The starting design was a 123-residue nanobody that sat against its target, a DUF4391 domain-containing protein from Actinomycetota, mainly through CDR2 and CDR3. All structures and outcomes described here were computed, and none was measured in an experiment.

Target sequence: MTDLLYRWPTAAEFARRIPKDKFYGRGRDRAAVKEKFVAEVDRITWAYKLAEVTVNLPDSDAVPEVQVFEVVAKEDDISDQVLRAMDTAVLSPIIFEVMRDHGDRREVRMVAAHKKLGSGAPTLSGYFSTGWMPSEAERSPLPAAVSLEALYEALLEPLTRVTVRAEDSVAEVSDRLNQVGKLEREVAALERKIRTEKQFNRKVELRRNLKIKQQELESQR

Starting nanobody: EVQLLESGGGEVQPGGSLRLSCAASGFTFSSSYMSWYRQAPGKQREWVSTILTKGKTLYAESVKGRFTISRDNAKNTLYLQMSSLRAEDTAVYYCAKLLGALGPLPDSDFVYWGQGTLVTVKP

The two are predicted to dock like this:
């Protein structure tokens, strides 16, 4: 896990409360989503809006803005289902700061899914998160970037642990994240097979395959 | 102050076409995300289409391929070209200015609304 928080620019401050019911959706899952929001979420604030006019970086159709949402938990945490409901309802990428009270201290974690815009609903990766930090933890400046798209990818790079190359588009990063996920599942499957395989020659072959996949996985990171 | 005025609604036969317009003032139109929403009688307001500042367009699945959103930044005007209209397209259509790229949220706190224009598709 990477312990990291960003110092969001004051020029990007937006600080608008969002009612929870904006995220419940309209489908068959509405009641289940509502139940989780009611159980888990105290408050949602659209804290920052990173846009061309607020951070002086060119936007693009791929990344028209980057939003920072503060989500205060009622109890210990916010589930990925709740985060996904918010991400699905919002066109632009979101970076969440999830906050909880632990005794007399407030803790925060930063969490995001990599979001790719399409002609309809966005495509989301799984969620990547820091650990919990004190709310007063020192914050890092934003990475240097020449555009909002480059800034978005740079903001997520420490969370995803996938190296972002200078020429990478949102679509290319999305494809690499999908490939890393596939390789991780294949490695785990080979590791399970090796643990249960009794024949020496078969075990040697499985270990060779595992090494190849591990090398391929490392090359994506 | 944000002002949005829709026009171009009316009655049309199934399979027909209409073009809606929205005249905008009181903000920098060319740097704003613009949307169309609609509300059928007895239903909640629903998202139809969005156009981003660089020209990317997004559509609800129910209208994809039949409706085209466009903008004319020189005239501060948003358009919705509707074709192959169906009875279920009958609704009041609203022009909307988004406060940010919040996508398909029916949310008056983050959207400035016009007064709406009625589209009726008769059987």
């Amino acid at each position: 896990m990477t312990d990291l928080l960003y110092r969001w620019p004051t020029a990007a401050e937006f600080a608008r409360r969002i009612p929870k019911d904006k995220f419940y959706g309209r489908g068959r899952d509405r009641a289940a989503v509502k139940e989780k929001f009611v159980a888990e979420v105290d408050r949602i604030t659209w804290a920052y809006k990173l846009a061309e006019v607020t951070v002086n970086l060119p936007d693009s159709d791929a990344v028209p803005e980057v939003q920072v949402f503060e989500v205060v938990a009622k109890e210990d945490d916010i589930s990925d289902q709740v985060l996904r409901a918010m991400d699905t309802a919002v066109l632009s990428p979101i970076i969440f700061e999830v906050m909880r009270d632990h005794g007399d201290r407030r803790e925060v974690r930063m969490v995001a899914a990599h979001k790719k815009l399409g002609s309809g609903a966005p495509t989301l990766s799984g969620y990547f998160s820091t650990g919990w930090m004190p709310s007063e933890a020192e914050r890092s400046p934003l990475p240097a970037a020449v555009s909002l798209e480059a800034l978005y990818e740079a903001l997520l790079e420490p969370l995803t642990r996938v190296t972002v190359r200078a020429e990478d588009s949102v679509a290319e990063v999305s494809d690499r994240l999908n490939q890393v996920g596939k390789l991780e599942r294949e490695v785990a499957a080979l590791e399970r097979k090796i643990r249960t395989e009794k024949q020496f020659n078969r075990k040697v072959e499985l270990r060779r395959n595992l090494k190849i996949k591990q090398q391929e996985l490392e090359s994506q990171r | 102050e944000v002002q949005l005025l829709e026009s171009g609604g009316g009655e049309v036969q199934p399979g027909g076409s209409l073009r809606l317009s929205c005249a905008a003032s009181g903000f920098t139109f060319s740097s704003s995300y613009m949307s169309w929403y609609r509300q059928a009688p007895g239903k909640q307001r629903e998202w139809v289409s969005t156009i981003l500042t660089k020209g990317k367009t997004l559509y609800a699945e129910s209208v994809k391929g039949r409706f085209t959103i466009s903008r004319d930044n020189a005239k501060n005007t948003l358009y919705l070209q509707m074709s192959s209209l169906r009875a279920e397209d009958t609704a009041v259509y609203y022009c909307a200015k988004l406060l940010g790229a919040l996508g398909p949220l029916p949310d008056s706190d983050f959207v400035y609304w016009g007064q709406g224009t009625l589209v009726t598709v008769k059987p």

Residues are numbered sequentially along each chain, without an antibody numbering scheme. In the binder's CDR3, L99, L102 and F110 covered a largely hydrophobic target surface that included F14, I18, W46 and V90. The binder's Y33 and A101 met the target loop carrying P64 and E65, while CDR2 reached target D59, D61, L91 and S119. Salt bridges joined binder K54 to target D59 and binder D107 to target K22.

## Design 1: L102M

When it came to L102M in CDR3, predicted binding stayed about where it was. Leucine had rested against target W46 and V90, and methionine kept both while also reaching F69. This patch seemed to accept either flexible hydrophobic side chain, but the extra reach brought no clear benefit, so leucine stayed.

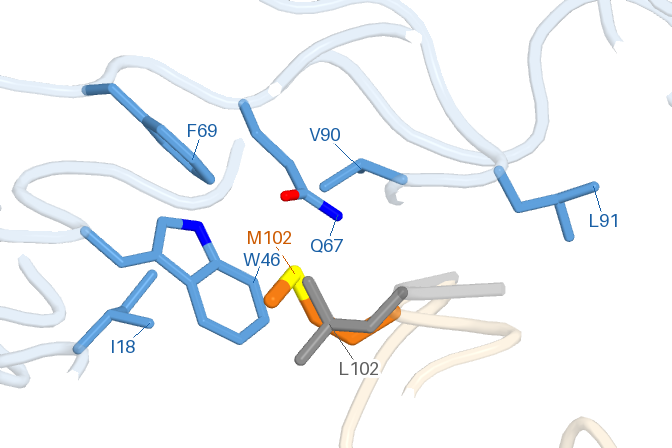
L102M near target W46, F69 and V90, with the old side chain in gray, the new one in orange and target residues in blue. Throughout, dashed lines are the polar contacts of just the one model drawn; the text counts only contacts that most of the models share.

## Design 2: K54H, G100K, G103F and D107A

Combining K54H in CDR2 with G100K, G103F and D107A in CDR3 was likely a major setback. The variant could not be placed reliably on the target, leaving no new contacts to interpret. The replacements removed the binder's partners for target D59 and K22, and put large side chains where two glycines had only grazed the surface. Lost charge pairing or crowding could have been responsible, and the starting design was retained.

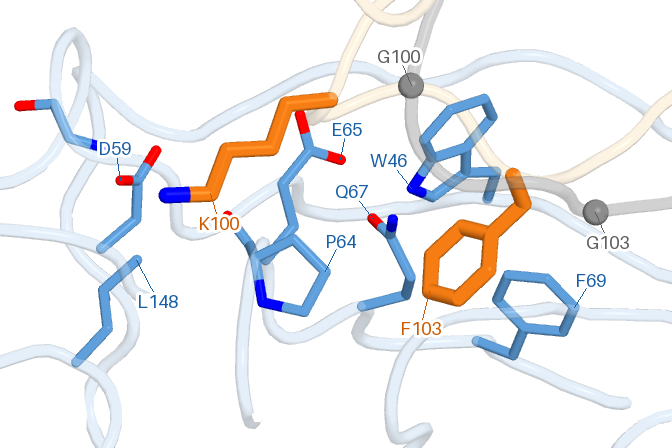
G103F and G100K, with the variant laid onto the earlier design's pose, alongside target W46, P64, E65, Q67 and F69.

## Design 3: L58V and Y59L

With the CDR2 pair L58V and Y59L set against the best design so far, the predicted advantage went to the variant. The smaller V58 kept leucine's contacts with target L91 and S119 and added G120. Binder residue 59, previously just brushing S119, now formed a backbone-to-backbone hydrogen bond with it. Elsewhere, binder E46 gained a salt bridge to target R26, although binder K54 lost some packing.

A shorter side chain at 58 may have let the two backbones approach more closely. Both replacements were carried forward.

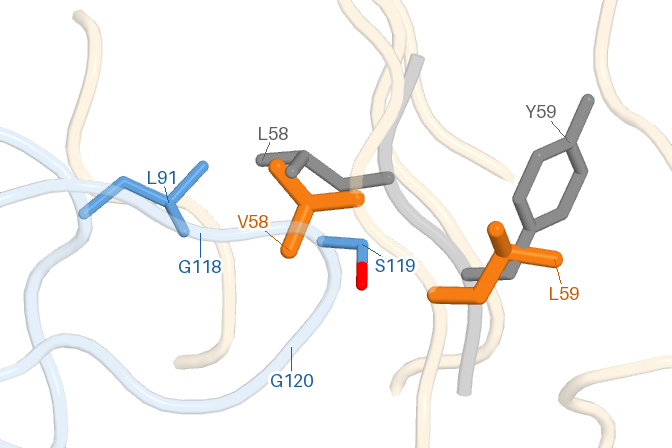
L58V and Y59L beside target L91, G118, S119 and G120.

## Design 4: Y33K

For Y33K in CDR1, the computed result was far worse than for the best design so far. Tyrosine had lain against target P64 and E65 and hydrogen-bonded to both. Lysine kept only the packing with P64, and binder A101 lost its backbone-to-backbone bond with target S92. A positive charge might look attractive beside E65, but no salt bridge appeared, suggesting that this loop was better served by a flat ring. Y33 stayed.

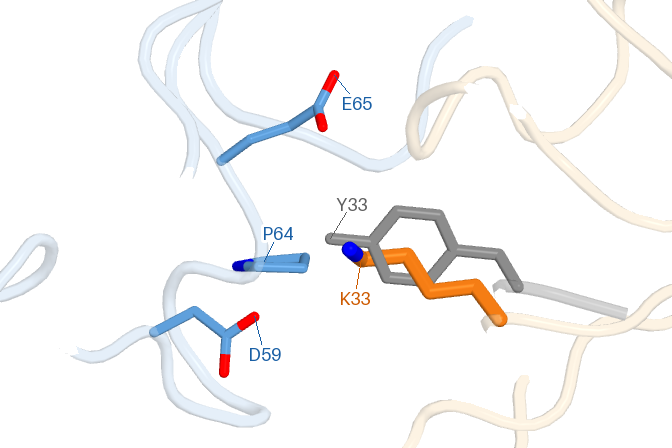
Y33K beside target D59, P64 and E65.

## Design 5: G100V and A101H

With G100V and A101H in CDR3, modelled binding got much worse. A101 had nestled against target P64 and E65, its backbone bonding to E65 and S92. Histidine gave up that network and touched target L91 instead. V100 now leaned on target W46, while binder L102 lost its hold on W46 and Q67. Added bulk probably displaced the loop, though the blame could not be divided between the replacements. Neither was kept.

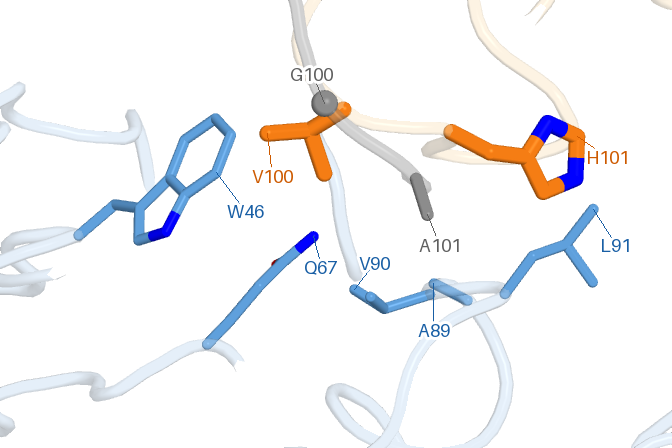
A101H and G100V, with the old binder laid onto the new pose, near target W46, Q67, V90 and L91.

## Design 6: T53I and K54N

The CDR2 replacements T53I and K54N were likely a large step backward. T53 had made no consistent target contact, whereas K54 had paired with target D59. Neutral asparagine cannot form that salt bridge, and isoleucine might have disturbed the loop's shape. With no dependable pose for the variant, both explanations remained guesses, and the pair was dropped.

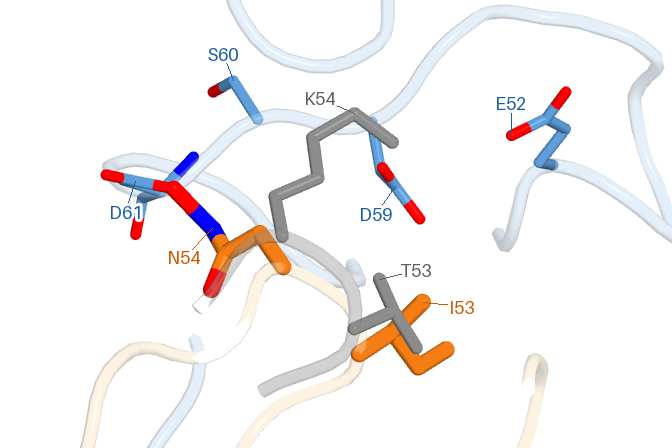
K54N and T53I with target E52, D59, S60 and D61.

## Design 7: L59P, L102H, G103Q and D107E

Between a variant carrying L59P, L102H, G103Q and D107E and the best design so far, the predictions heavily favored the latter. No trustworthy arrangement of the complex emerged, so only the old contacts offered clues. Proline lacks an amide hydrogen and could have disrupted the backbone bond between binder residue 59 and target S119. Histidine at 102 brought polarity to a position that had packed against target W46, Q67 and V90. No single cause could be isolated, and all four were discarded.

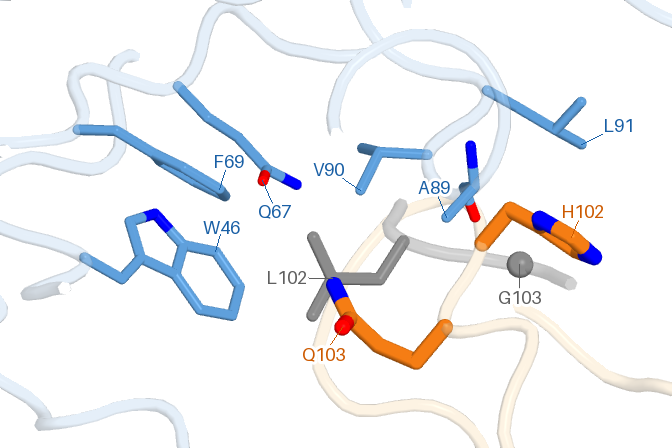
L102H and G103Q with target W46, Q67, F69, V90 and L91.

## Design 8: Y33F

Y33F registered as better than the best design so far in predicted binding. Phenylalanine preserved the packing against target P64 and E65 while giving up tyrosine's hydrogen bonds, and binder L99 picked up contact with target F14. Together with the lysine result, this suggested that the ring was what mattered. The hydroxyl's bonds may not have repaid the cost of removing it from water. F33 was carried forward.

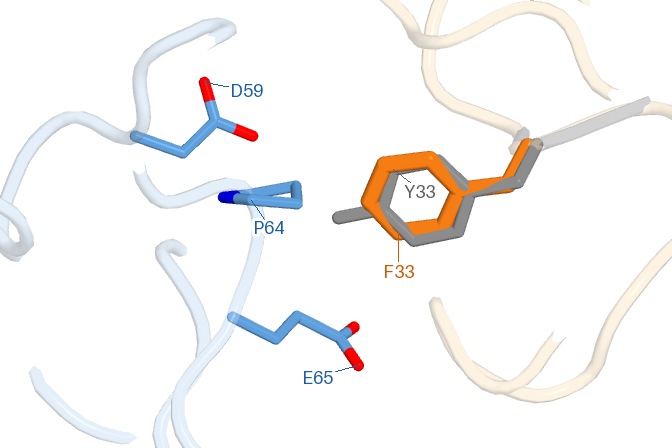
Y33F next to target D59, P64 and E65.

## Design 9: L59Y

As for L59Y, which restored the original tyrosine, computed binding was essentially unchanged. Either residue made the same backbone-to-backbone bond with target S119, an interaction that does not directly involve the side chain. This pointed to L58V as the likelier source of the gain in design 3. The best design so far kept L59.

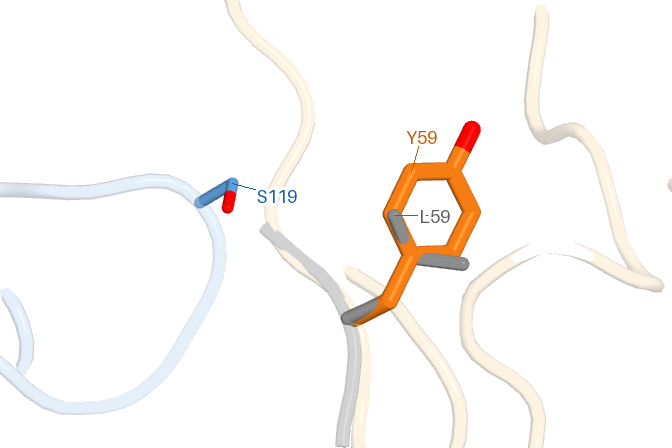
L59Y beside target S119.

## Design 10: L59Y and D107I

Pairing L59Y with D107I in CDR3 was likely a wash. The bond to target S119 again survived. By this stage, binder D107 was holding target K22 through a backbone hydrogen bond instead of the original salt bridge, and isoleucine packed against that lysine. Lysine's long hydrocarbon stem can accommodate a nonpolar neighbor, so this may have been an even trade. The variant was not adopted.

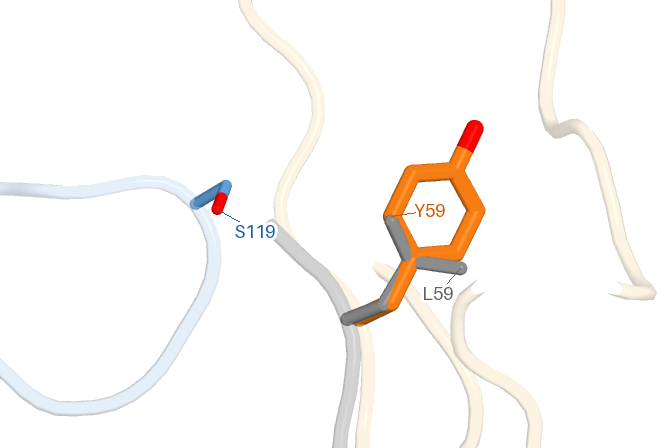
The L59Y replacement of this pair, shown with target S119.

## Design 11: L59Y, P104I, L105I and D107I

When L59Y, P104I, L105I and D107I together faced the best design so far, the variant came out ahead in modelled binding. Positions 59 and 107 behaved as in design 10. I104 retained proline's contacts with target A89 and L91 but lost V90. I105 stayed against target F23 and A89, let go of K22, and gained a backbone-to-backbone hydrogen bond with A89.

Since L59Y and D107I had made little difference by themselves, the gain probably involved P104I, L105I or both. Removing proline may have freed the backbone to make the new bond. All four replacements were carried forward.

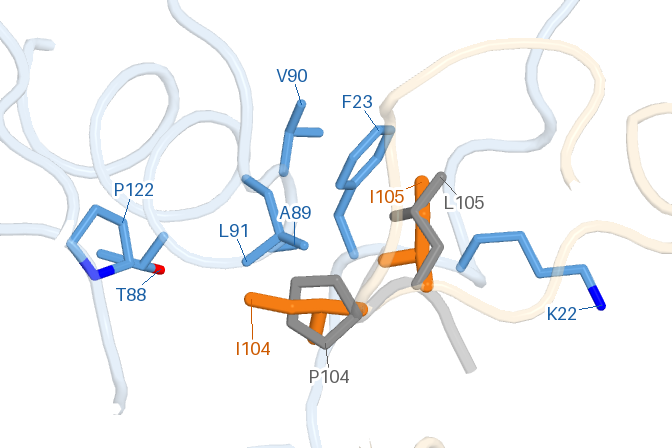
L105I and P104I among target K22, F23, A89, V90 and L91.

## Design 12: V58Y

The computed verdict on V58Y in CDR2 was far worse binding. Valine had touched target L91, S119 and G120, but tyrosine kept only L91. The binder also lost the bond from Y59 to target S119, the packing of K56 against target L117, and the salt bridge from E46 to target R26. The large ring plausibly pushed the target loop away, consistent with the earlier gain when this position shrank. V58 stayed.

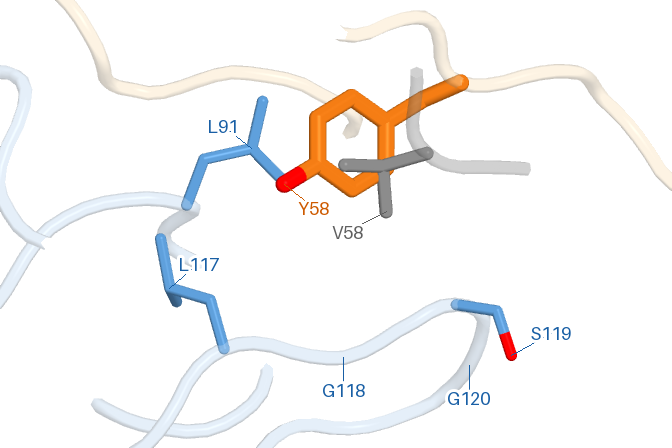
V58Y beside target L91 and the loop from L117 to G120.

## Design 13: F33Y and L102Y

When it came to F33Y and L102Y, predicted binding got worse. Y33 regained its hydrogen bond to the backbone of target P64. Y102 held on to target W46, V90 and L91 but lost leucine's contacts with Q67 and F69, and binder I105 lost its bond to target A89. Tyrosine may have fitted poorly at 102, but F33Y also undid an earlier improvement, so L102Y could not be blamed alone. Both were dropped.

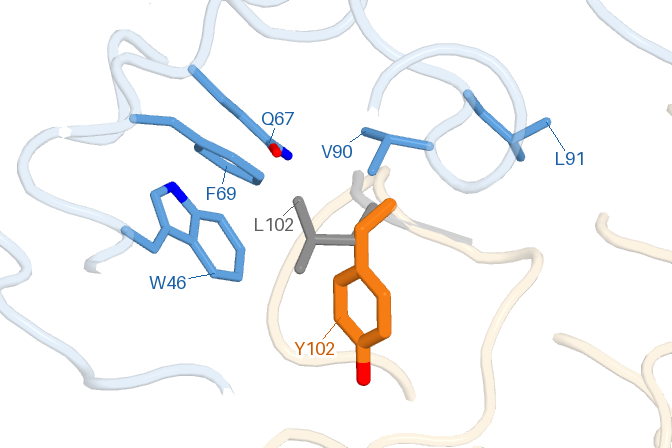
L102Y among target W46, Q67, F69, V90 and L91.

## Design 14: T53V

T53V in CDR2 was likely neither a gain nor a loss. Threonine had by now acquired a hydrogen bond to target D59, which the similarly shaped but nonpolar valine could not make. Binder K54 gained packing against target D59 and S60, and binder K56 against target G118, perhaps making up the difference. T53 was retained.

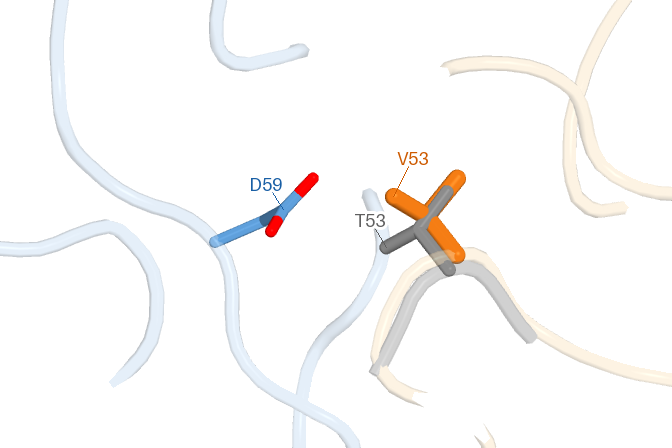
T53V beside target D59.

## Design 15: G100I

In the comparison of G100I with the best design so far, the predicted advantage lay with the existing design by a wide margin. Glycine had only skimmed target W46, K49 and E65, whereas isoleucine pressed against W46 and Q67. Some contacts appeared elsewhere too, but binder L52, T53 and L99 lost theirs with target P64, D59 and F14, respectively. Filling this space seemed to shift the binder's seating, or to deny CDR3 a shape that glycine allowed. G100 stayed.

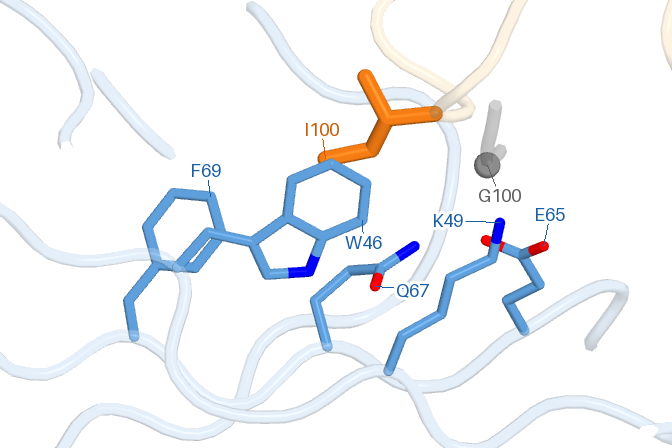
G100I near target W46, K49, E65, Q67 and F69.

## The final design and what this target wants

The best design overall was design 11, which was predicted to bind far better than the start, with a confidently modelled interface. Its net replacements were Y33F, L58V, P104I, L105I and D107I, since position 59 had returned to tyrosine.

Final sequence: EVQLLESGGGEVQPGGSLRLSCAASGFTFSSSFMSWYRQAPGKQREWVSTILTKGKTVYAESVKGRFTISRDNAKNTLYLQMSSLRAEDTAVYYCAKLLGALGIIPISDFVYWGQGTLVTVKP

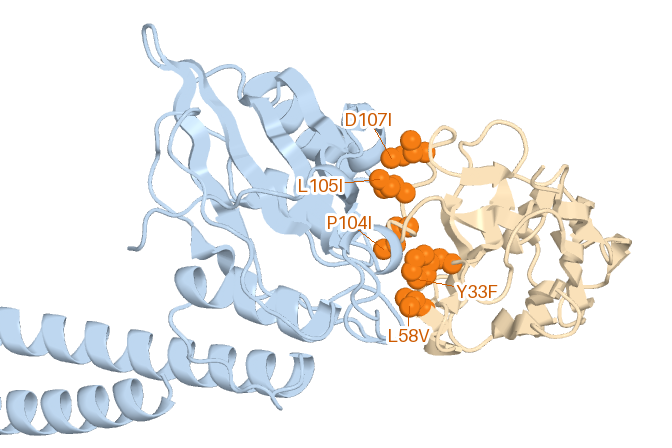
The whole final complex, with the target in pale blue, the binder in pale orange and side chains that differ from the start as orange spheres.

The predictions favored a hydrophobic CDR3 lying close enough to bond with the target's backbone. Binder A101, L102 and I105 made such bonds with target S92, L91 and A89. Position 102 suited leucine or methionine against target W46, F69 and V90, with binder L99 and F110 extending the nonpolar cover. Isoleucines at 104 and 105 were favored as a pair, while 107 accepted aspartate or isoleucine.

Outside CDR3, the models preferred phenylalanine at 33 against target P64 and E65, and a compact valine at 58 beside target S119 and G120. Position 59 worked through its backbone with leucine or tyrosine, and 53 tolerated threonine or valine. Binder K54 seemed worth keeping opposite target D59, although it was never replaced alone.

The predictions argued against lysine at 33, a large ring at 58 and added bulk at G100. Polar histidine at 101 or 102 and proline at 59 were also suspect, though tried only in combinations. Above all, they favored keeping small residues where the two chains came close, with nonpolar side chains packing around them.